# Substitutions in a nanobody against a Henriciella mobilis DUF1190 protein

The target is a DUF1190 domain-containing protein from Henriciella mobilis.

Target sequence: MNRRTLAIIAGFIGFSALAWIGTRLAYPERTAYAGHCVDRIDGALANRCDVPVVAALCREADGTRRPDDDCAFQTLAPGEAFTATLDTALTGRPYTMACNAPFVPRWKVSNSNSNLFQKGCRKPDKSSGQPA

Starting nanobody, numbered sequentially along the chain: EVQLVESGGGLVQPGGSLRLSCTTSTSLNSFVFVGWYRQAPGKQRELVASITKKREKYYADSMKGRFTISRDNARNTVFLEMNNLTTEDTAVYYCNAFERLSRGSYYDYWGQGTQVTVSS

All structures and changes in binding described here are computed from predicted interfaces, and none is measured.

1. The first design combines V32I in CDR1 with F98Q in CDR3, and the pair is predicted to stabilize the complex. Ile32 lies against the target's Cys49 and Asp50, as valine does. At position 98, a ring resting on target Arg48 gives way to an amide that hydrogen-bonds to it, plausibly a good match for arginine's donor groups. Nearby, binder Phe33 gains contact with target Cys49 and binder Trp110 with target Ile41, while binder Thr52 leaves target Pro78 and binder Arg100 loses its hydrogen bond to the Arg48 backbone. Neither substitution can be credited alone, and both carry forward in what is now the current lead.

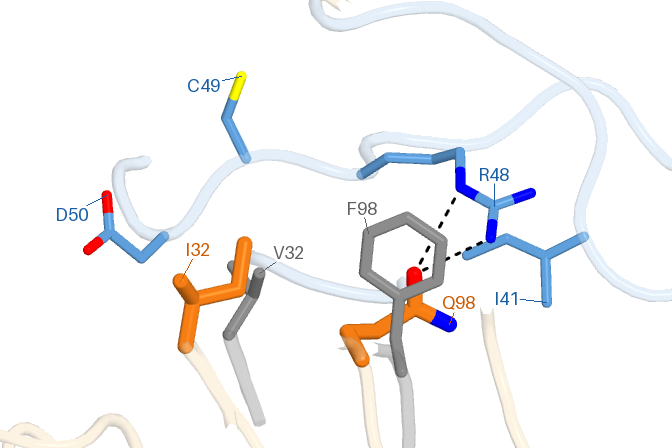
V32I and F98Q beside target Ile41, Arg48, Cys49 and Asp50, with old side chains in gray, new ones in orange and target residues in blue. Each close-up shows one of several predicted models, with close polar atoms joined by dashes; the text follows the consensus of the predictions, so the two can differ.

2. With Y58K in CDR2 and R103Y in CDR3, the modelled interaction gets much weaker. In the current lead, Tyr58 covers the target's Pro52, Ala77 and Pro78, whereas Lys58 meets target Thr64 in a different binding orientation. Arg103 only grazes target His36, and Tyr103 finds no lasting partner. Removing an aromatic ring from a nonpolar patch seems the likelier cause, though the two effects are not separated.

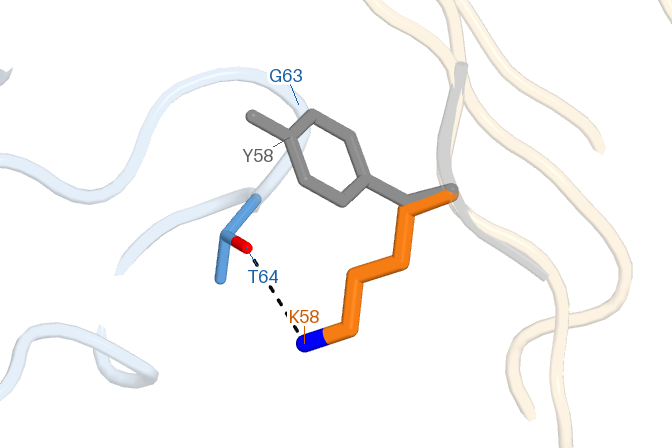
Y58K with target Gly63 and Thr64, the old binder superimposed on the new pose.

3. F33I, alone in CDR1, is predicted to destabilize the complex severely. Phe33 spans the target's Arg48, Cys49, Pro78 and Gly79, linking two loops. With isoleucine the nanobody sits differently, and the side chain touches target Gly63 instead. Both residues are hydrophobic, so the reach and flat face of the ring appear to be what this position needs.

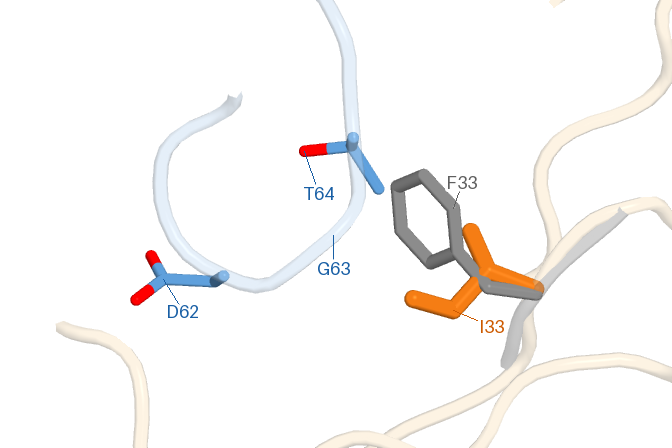
F33I near target Asp62, Gly63 and Thr64, with the old binder overlaid on the new pose.

4. The CDR2 substitution T52V is far inferior to the current lead by the score. Thr52 rests against target Asp50, while Val52 ends up at target Gly63 in a rearranged complex. Valine is nearly the same shape as threonine but has a methyl in place of the hydroxyl, which suggests that a polar group matters beside the acidic Asp50, even though no hydrogen bond is evident.

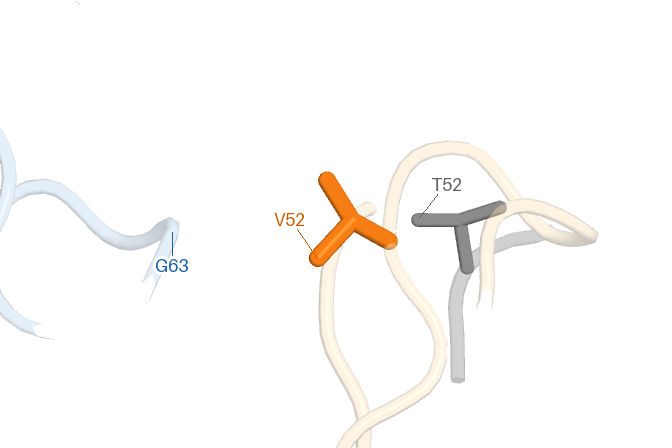
T52V and target Gly63, with the old binder placed on the new pose.

5. R103P in CDR3 is predicted to be harmless, without offering a gain. The arginine's faint contact with target His36 disappears, and proline makes no consistent contact of its own. Position 103 apparently contributes little here, since it can lose its charge and accept a constrained backbone. The current lead keeps Arg103.

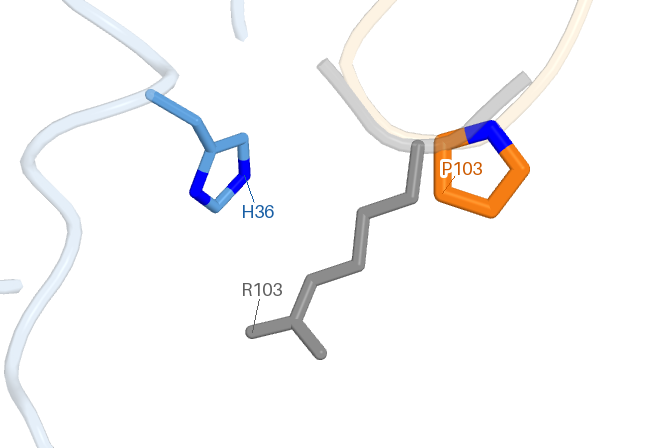
R103P shown with target His36.

6. Y106N, also in CDR3, leaves the modelled interaction about as strong as before. Tyr106 lies against target Arg48. Asn106 keeps that contact and adds hydrogen bonding to Arg48, involving its own backbone and that of the arginine. Elsewhere, binder Arg45 settles against target Asp42, but binder Asp108 loses its salt bridge to Arg48. The gains and losses may cancel, and the substitution is not kept.

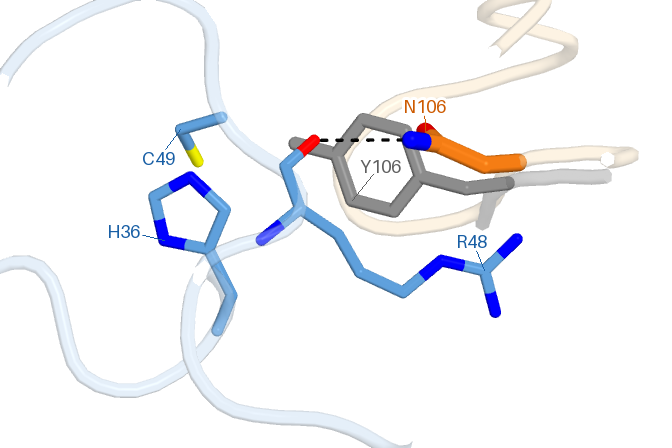
Y106N with target His36, Arg48 and Cys49.

7. Pairing I32P in CDR1 with Y58E in CDR2 is predicted to be very harmful. In the current lead, Ile32 touches the target's Cys49 and Asp50, and Tyr58 its Pro52, Ala77 and Pro78. The variant cannot be placed reliably, so its contacts are unknown. Proline could distort CDR1, and glutamate would bring a charge to a nonpolar patch. Either might be enough.

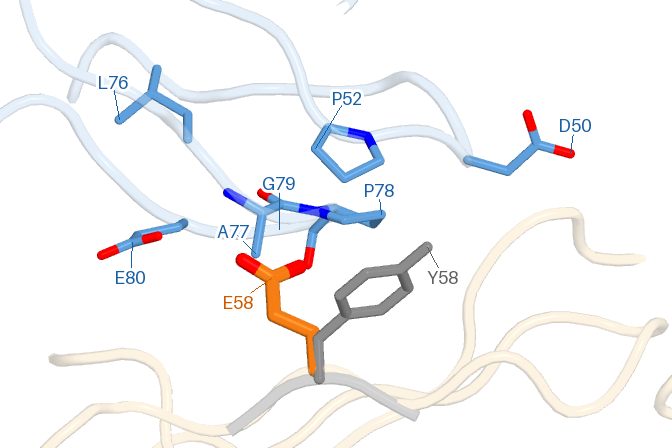
Y58E overlaid on the earlier design's pose, among target residues including Asp50, Pro52, Ala77 and Pro78.

8. A design carrying Y58V and the CDR3 substitution Y107N is greatly inferior by the score. No dependable binding arrangement emerges. Tyr107 makes only glancing contact with target Arg48 in the current lead, so suspicion falls mainly on position 58. Valine is nonpolar but probably too short to cover the target's Pro52, Ala77 and Pro78, although a contribution from Y107N cannot be excluded.

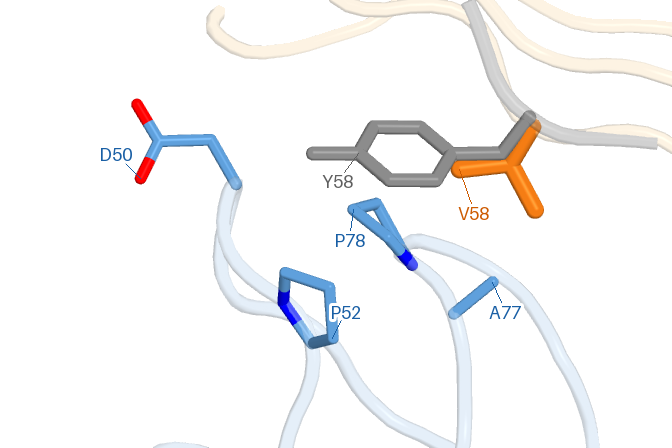
Y58V placed on the earlier design's pose, with target Asp50, Pro52, Ala77 and Pro78.

9. I32V and Y107V together are predicted to destabilize the complex sharply. The nanobody's position becomes uncertain, and the earlier contacts do not explain why: Val32 reaches the target's Cys49 and Asp50 in the starting design, and Tyr107 hardly meets target Arg48. Isoleucine may matter more once binder Gln98 is present, or a branched valine at 107 may disturb CDR3. The current lead retains Ile32 and Tyr107.

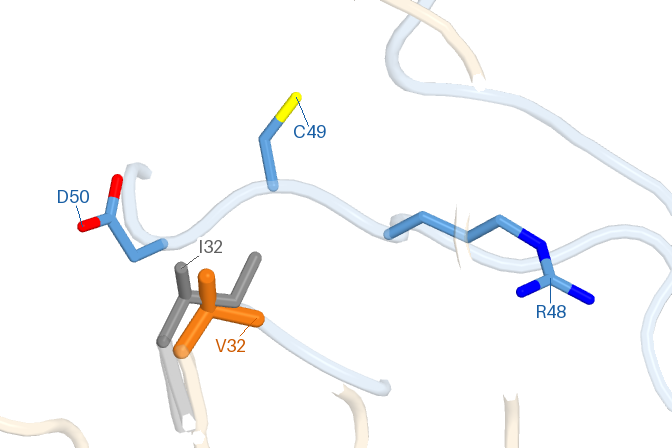
I32V beside target Arg48, Cys49 and Asp50.

10. The modelled interaction becomes far weaker with S50D in CDR2. Binder Ser50 hydrogen-bonds to the backbone of target Pro78, and the aspartate variant has no trustworthy placement. A serine hydroxyl can donate a hydrogen bond to a backbone carbonyl, which a charged aspartate cannot. The larger side chain therefore probably both breaks the bond and forces a charge into a tight space.

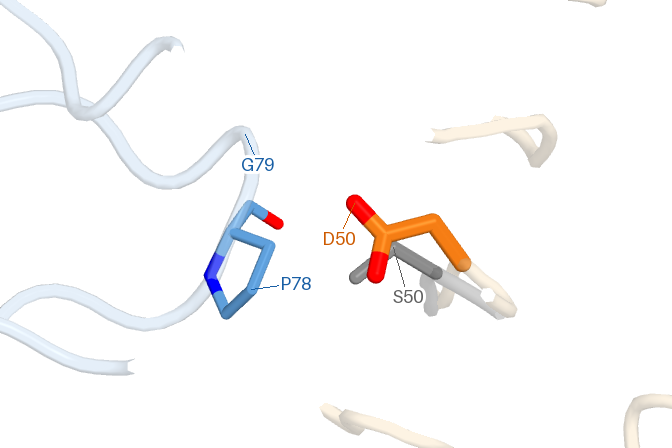
S50D superimposed on the earlier design's pose, next to target Pro78 and Gly79.

11. G104N in CDR3 is level with the current lead by the score. Glycine and asparagine alike only brush target His36. The neighbouring binder Arg103 now leans on His36 and hydrogen-bonds to it, but the added contact brings no clear predicted benefit, suggesting that this histidine is peripheral. Gly104 stays.

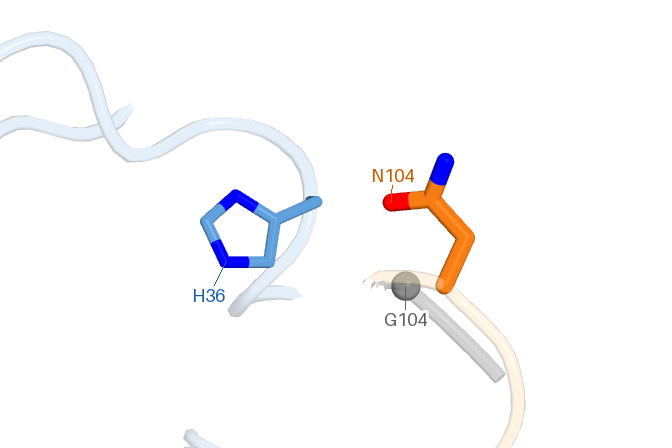
G104N and target His36.

12. Y107G is predicted neither to stabilize nor to destabilize the complex appreciably. Position 107 remains at the fringe of target Arg48, while binder Ile32 loses contact with target Cys49 and binder Asp108 loses its salt bridge to Arg48. The tyrosine ring thus seems dispensable, and its removal alone is unlikely to explain designs 8 and 9, though asparagine or valine could have effects that glycine lacks. The current lead is unchanged.

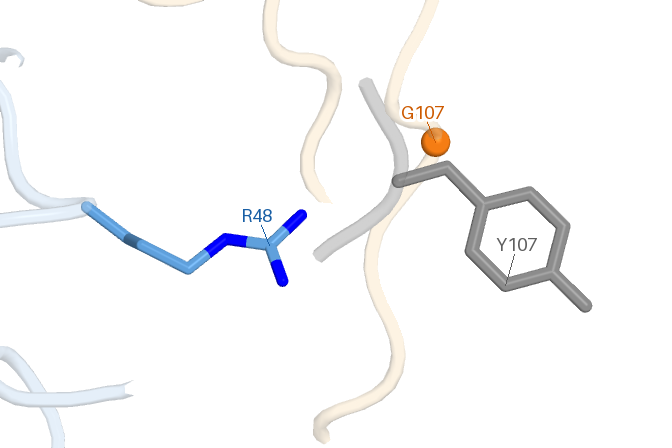
Y107G shown with target Arg48.

13. On its own, Y58R is predicted to be highly harmful. The tyrosine that covers the target's Pro52, Ala77 and Pro78 is gone, and no convincing complex forms in the model. This design isolates position 58 and agrees with the paired designs carrying lysine, glutamate or valine there. Proline rings often stack well against aromatic faces, which may be why none of these residues stands in for tyrosine.

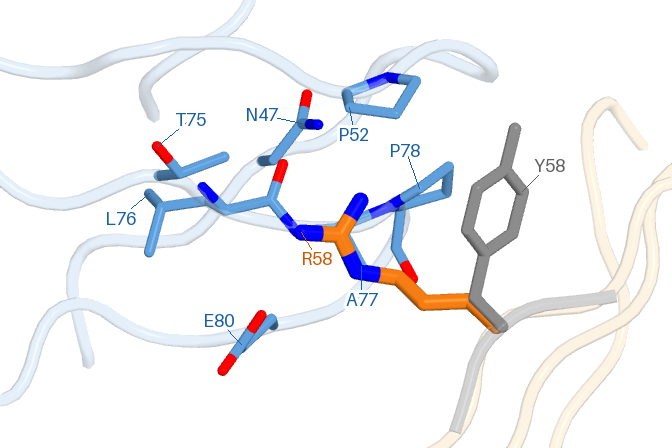
Y58R laid over the earlier design's pose, with target residues including Pro52, Ala77, Pro78 and Glu80.

14. With Y106F in CDR3, the modelled interaction gets stronger. Phe106 keeps the tyrosine's contact with target Arg48 and also reaches target Cys49, and binder Arg103 comes to rest on target His36. Dropping the hydroxyl may let the ring sit closer to the target loop. Since asparagine is tolerated at 106, a ring is not essential, but a better-seated one appears helpful. This design becomes the current lead.

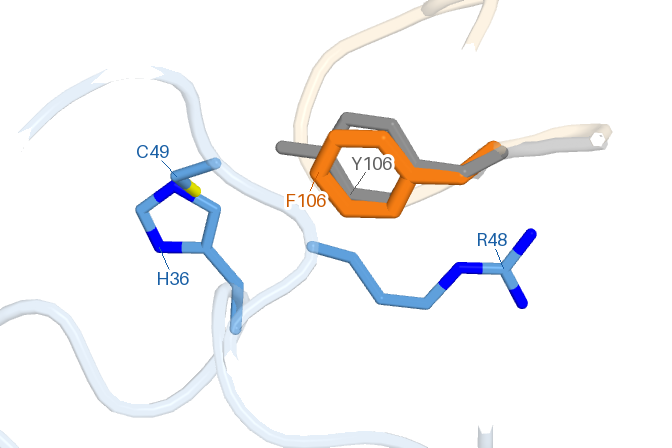
Y106F beside target His36, Arg48 and Cys49.

15. Adding R103Y and Y107F in CDR3 makes little difference by the score. Tyr103 does not maintain the arginine's contact with target His36, which binder Phe106 now touches. Phe107, like tyrosine, scarcely reaches target Arg48. The result fits the earlier tolerance of single substitutions at both positions and points further toward Y58K as the problem in design 2. Neither substitution is carried forward.

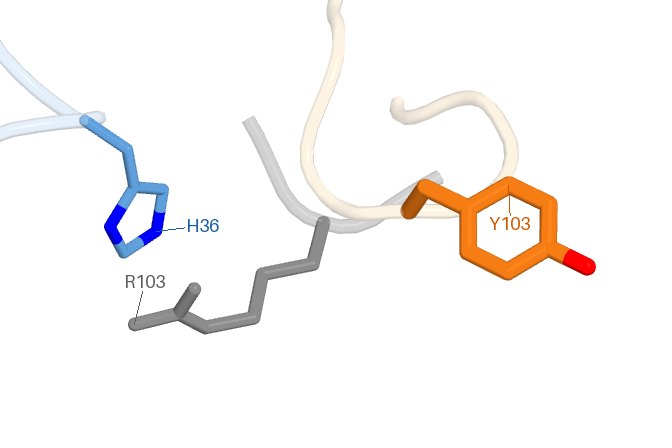
R103Y with target His36.

The best design overall is design 14, which carries V32I, F98Q and Y106F. It is far superior to the starting nanobody by the score, although its interface is predicted with only moderate confidence.

Final sequence: EVQLVESGGGLVQPGGSLRLSCTTSTSLNSFIFVGWYRQAPGKQRELVASITKKREKYYADSMKGRFTISRDNARNTVFLEMNNLTTEDTAVYYCNAQERLSRGSFYDYWGQGTQVTVSS

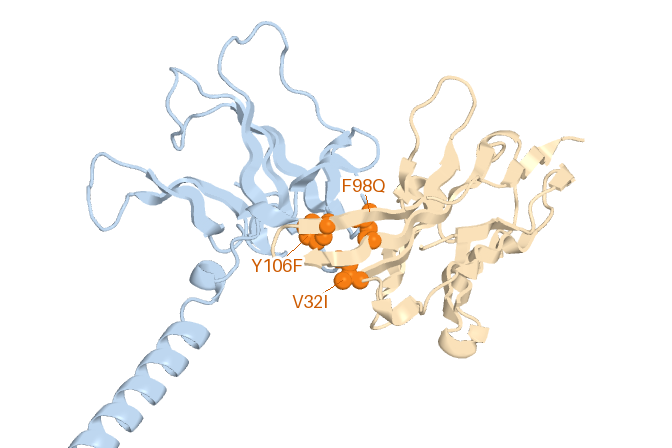
The whole final complex, with the target in pale blue, the binder in pale orange and the side chains that differ from the start as orange spheres.

The predictions favor a binder that bridges two stretches of the target, Arg48 to Pro52 and Ala77 to Glu80. Two binder aromatics appear central: Phe33 lies across both stretches, and Tyr58 covers the patch of prolines and alanine. Alongside them, small polar side chains are preferred, with binder Ser50 bonding to the backbone of target Pro78 and binder Thr52 sitting against target Asp50. The framework also takes part, though its positions are untested: Tyr37 bonds to the backbone of target Gly79, Leu47 touches target Gly79 and Glu80, Arg45 pairs with target Asp42, and Trp110 meets target Ile41.

Around the target's Arg48 and Cys49, the favored arrangement mixes nonpolar contact from binder Ile32 and Phe106 with a hydrogen bond from Gln98 and a salt bridge from Asp108. Of these, only Phe106 has a predicted benefit shown in isolation, and the salt bridge can be lost without a clear net cost. Binder positions 103, 104 and 107 accept several substitutions, but none is predicted to help.

The predictions argue against replacing the rings at binder positions 33 and 58 with aliphatic or, at 58, charged side chains, putting an acid at 50, or removing the hydroxyl at 52. Proline at 32 and the combination of valines at 32 and 107 are also best avoided, although that evidence comes only from paired substitutions.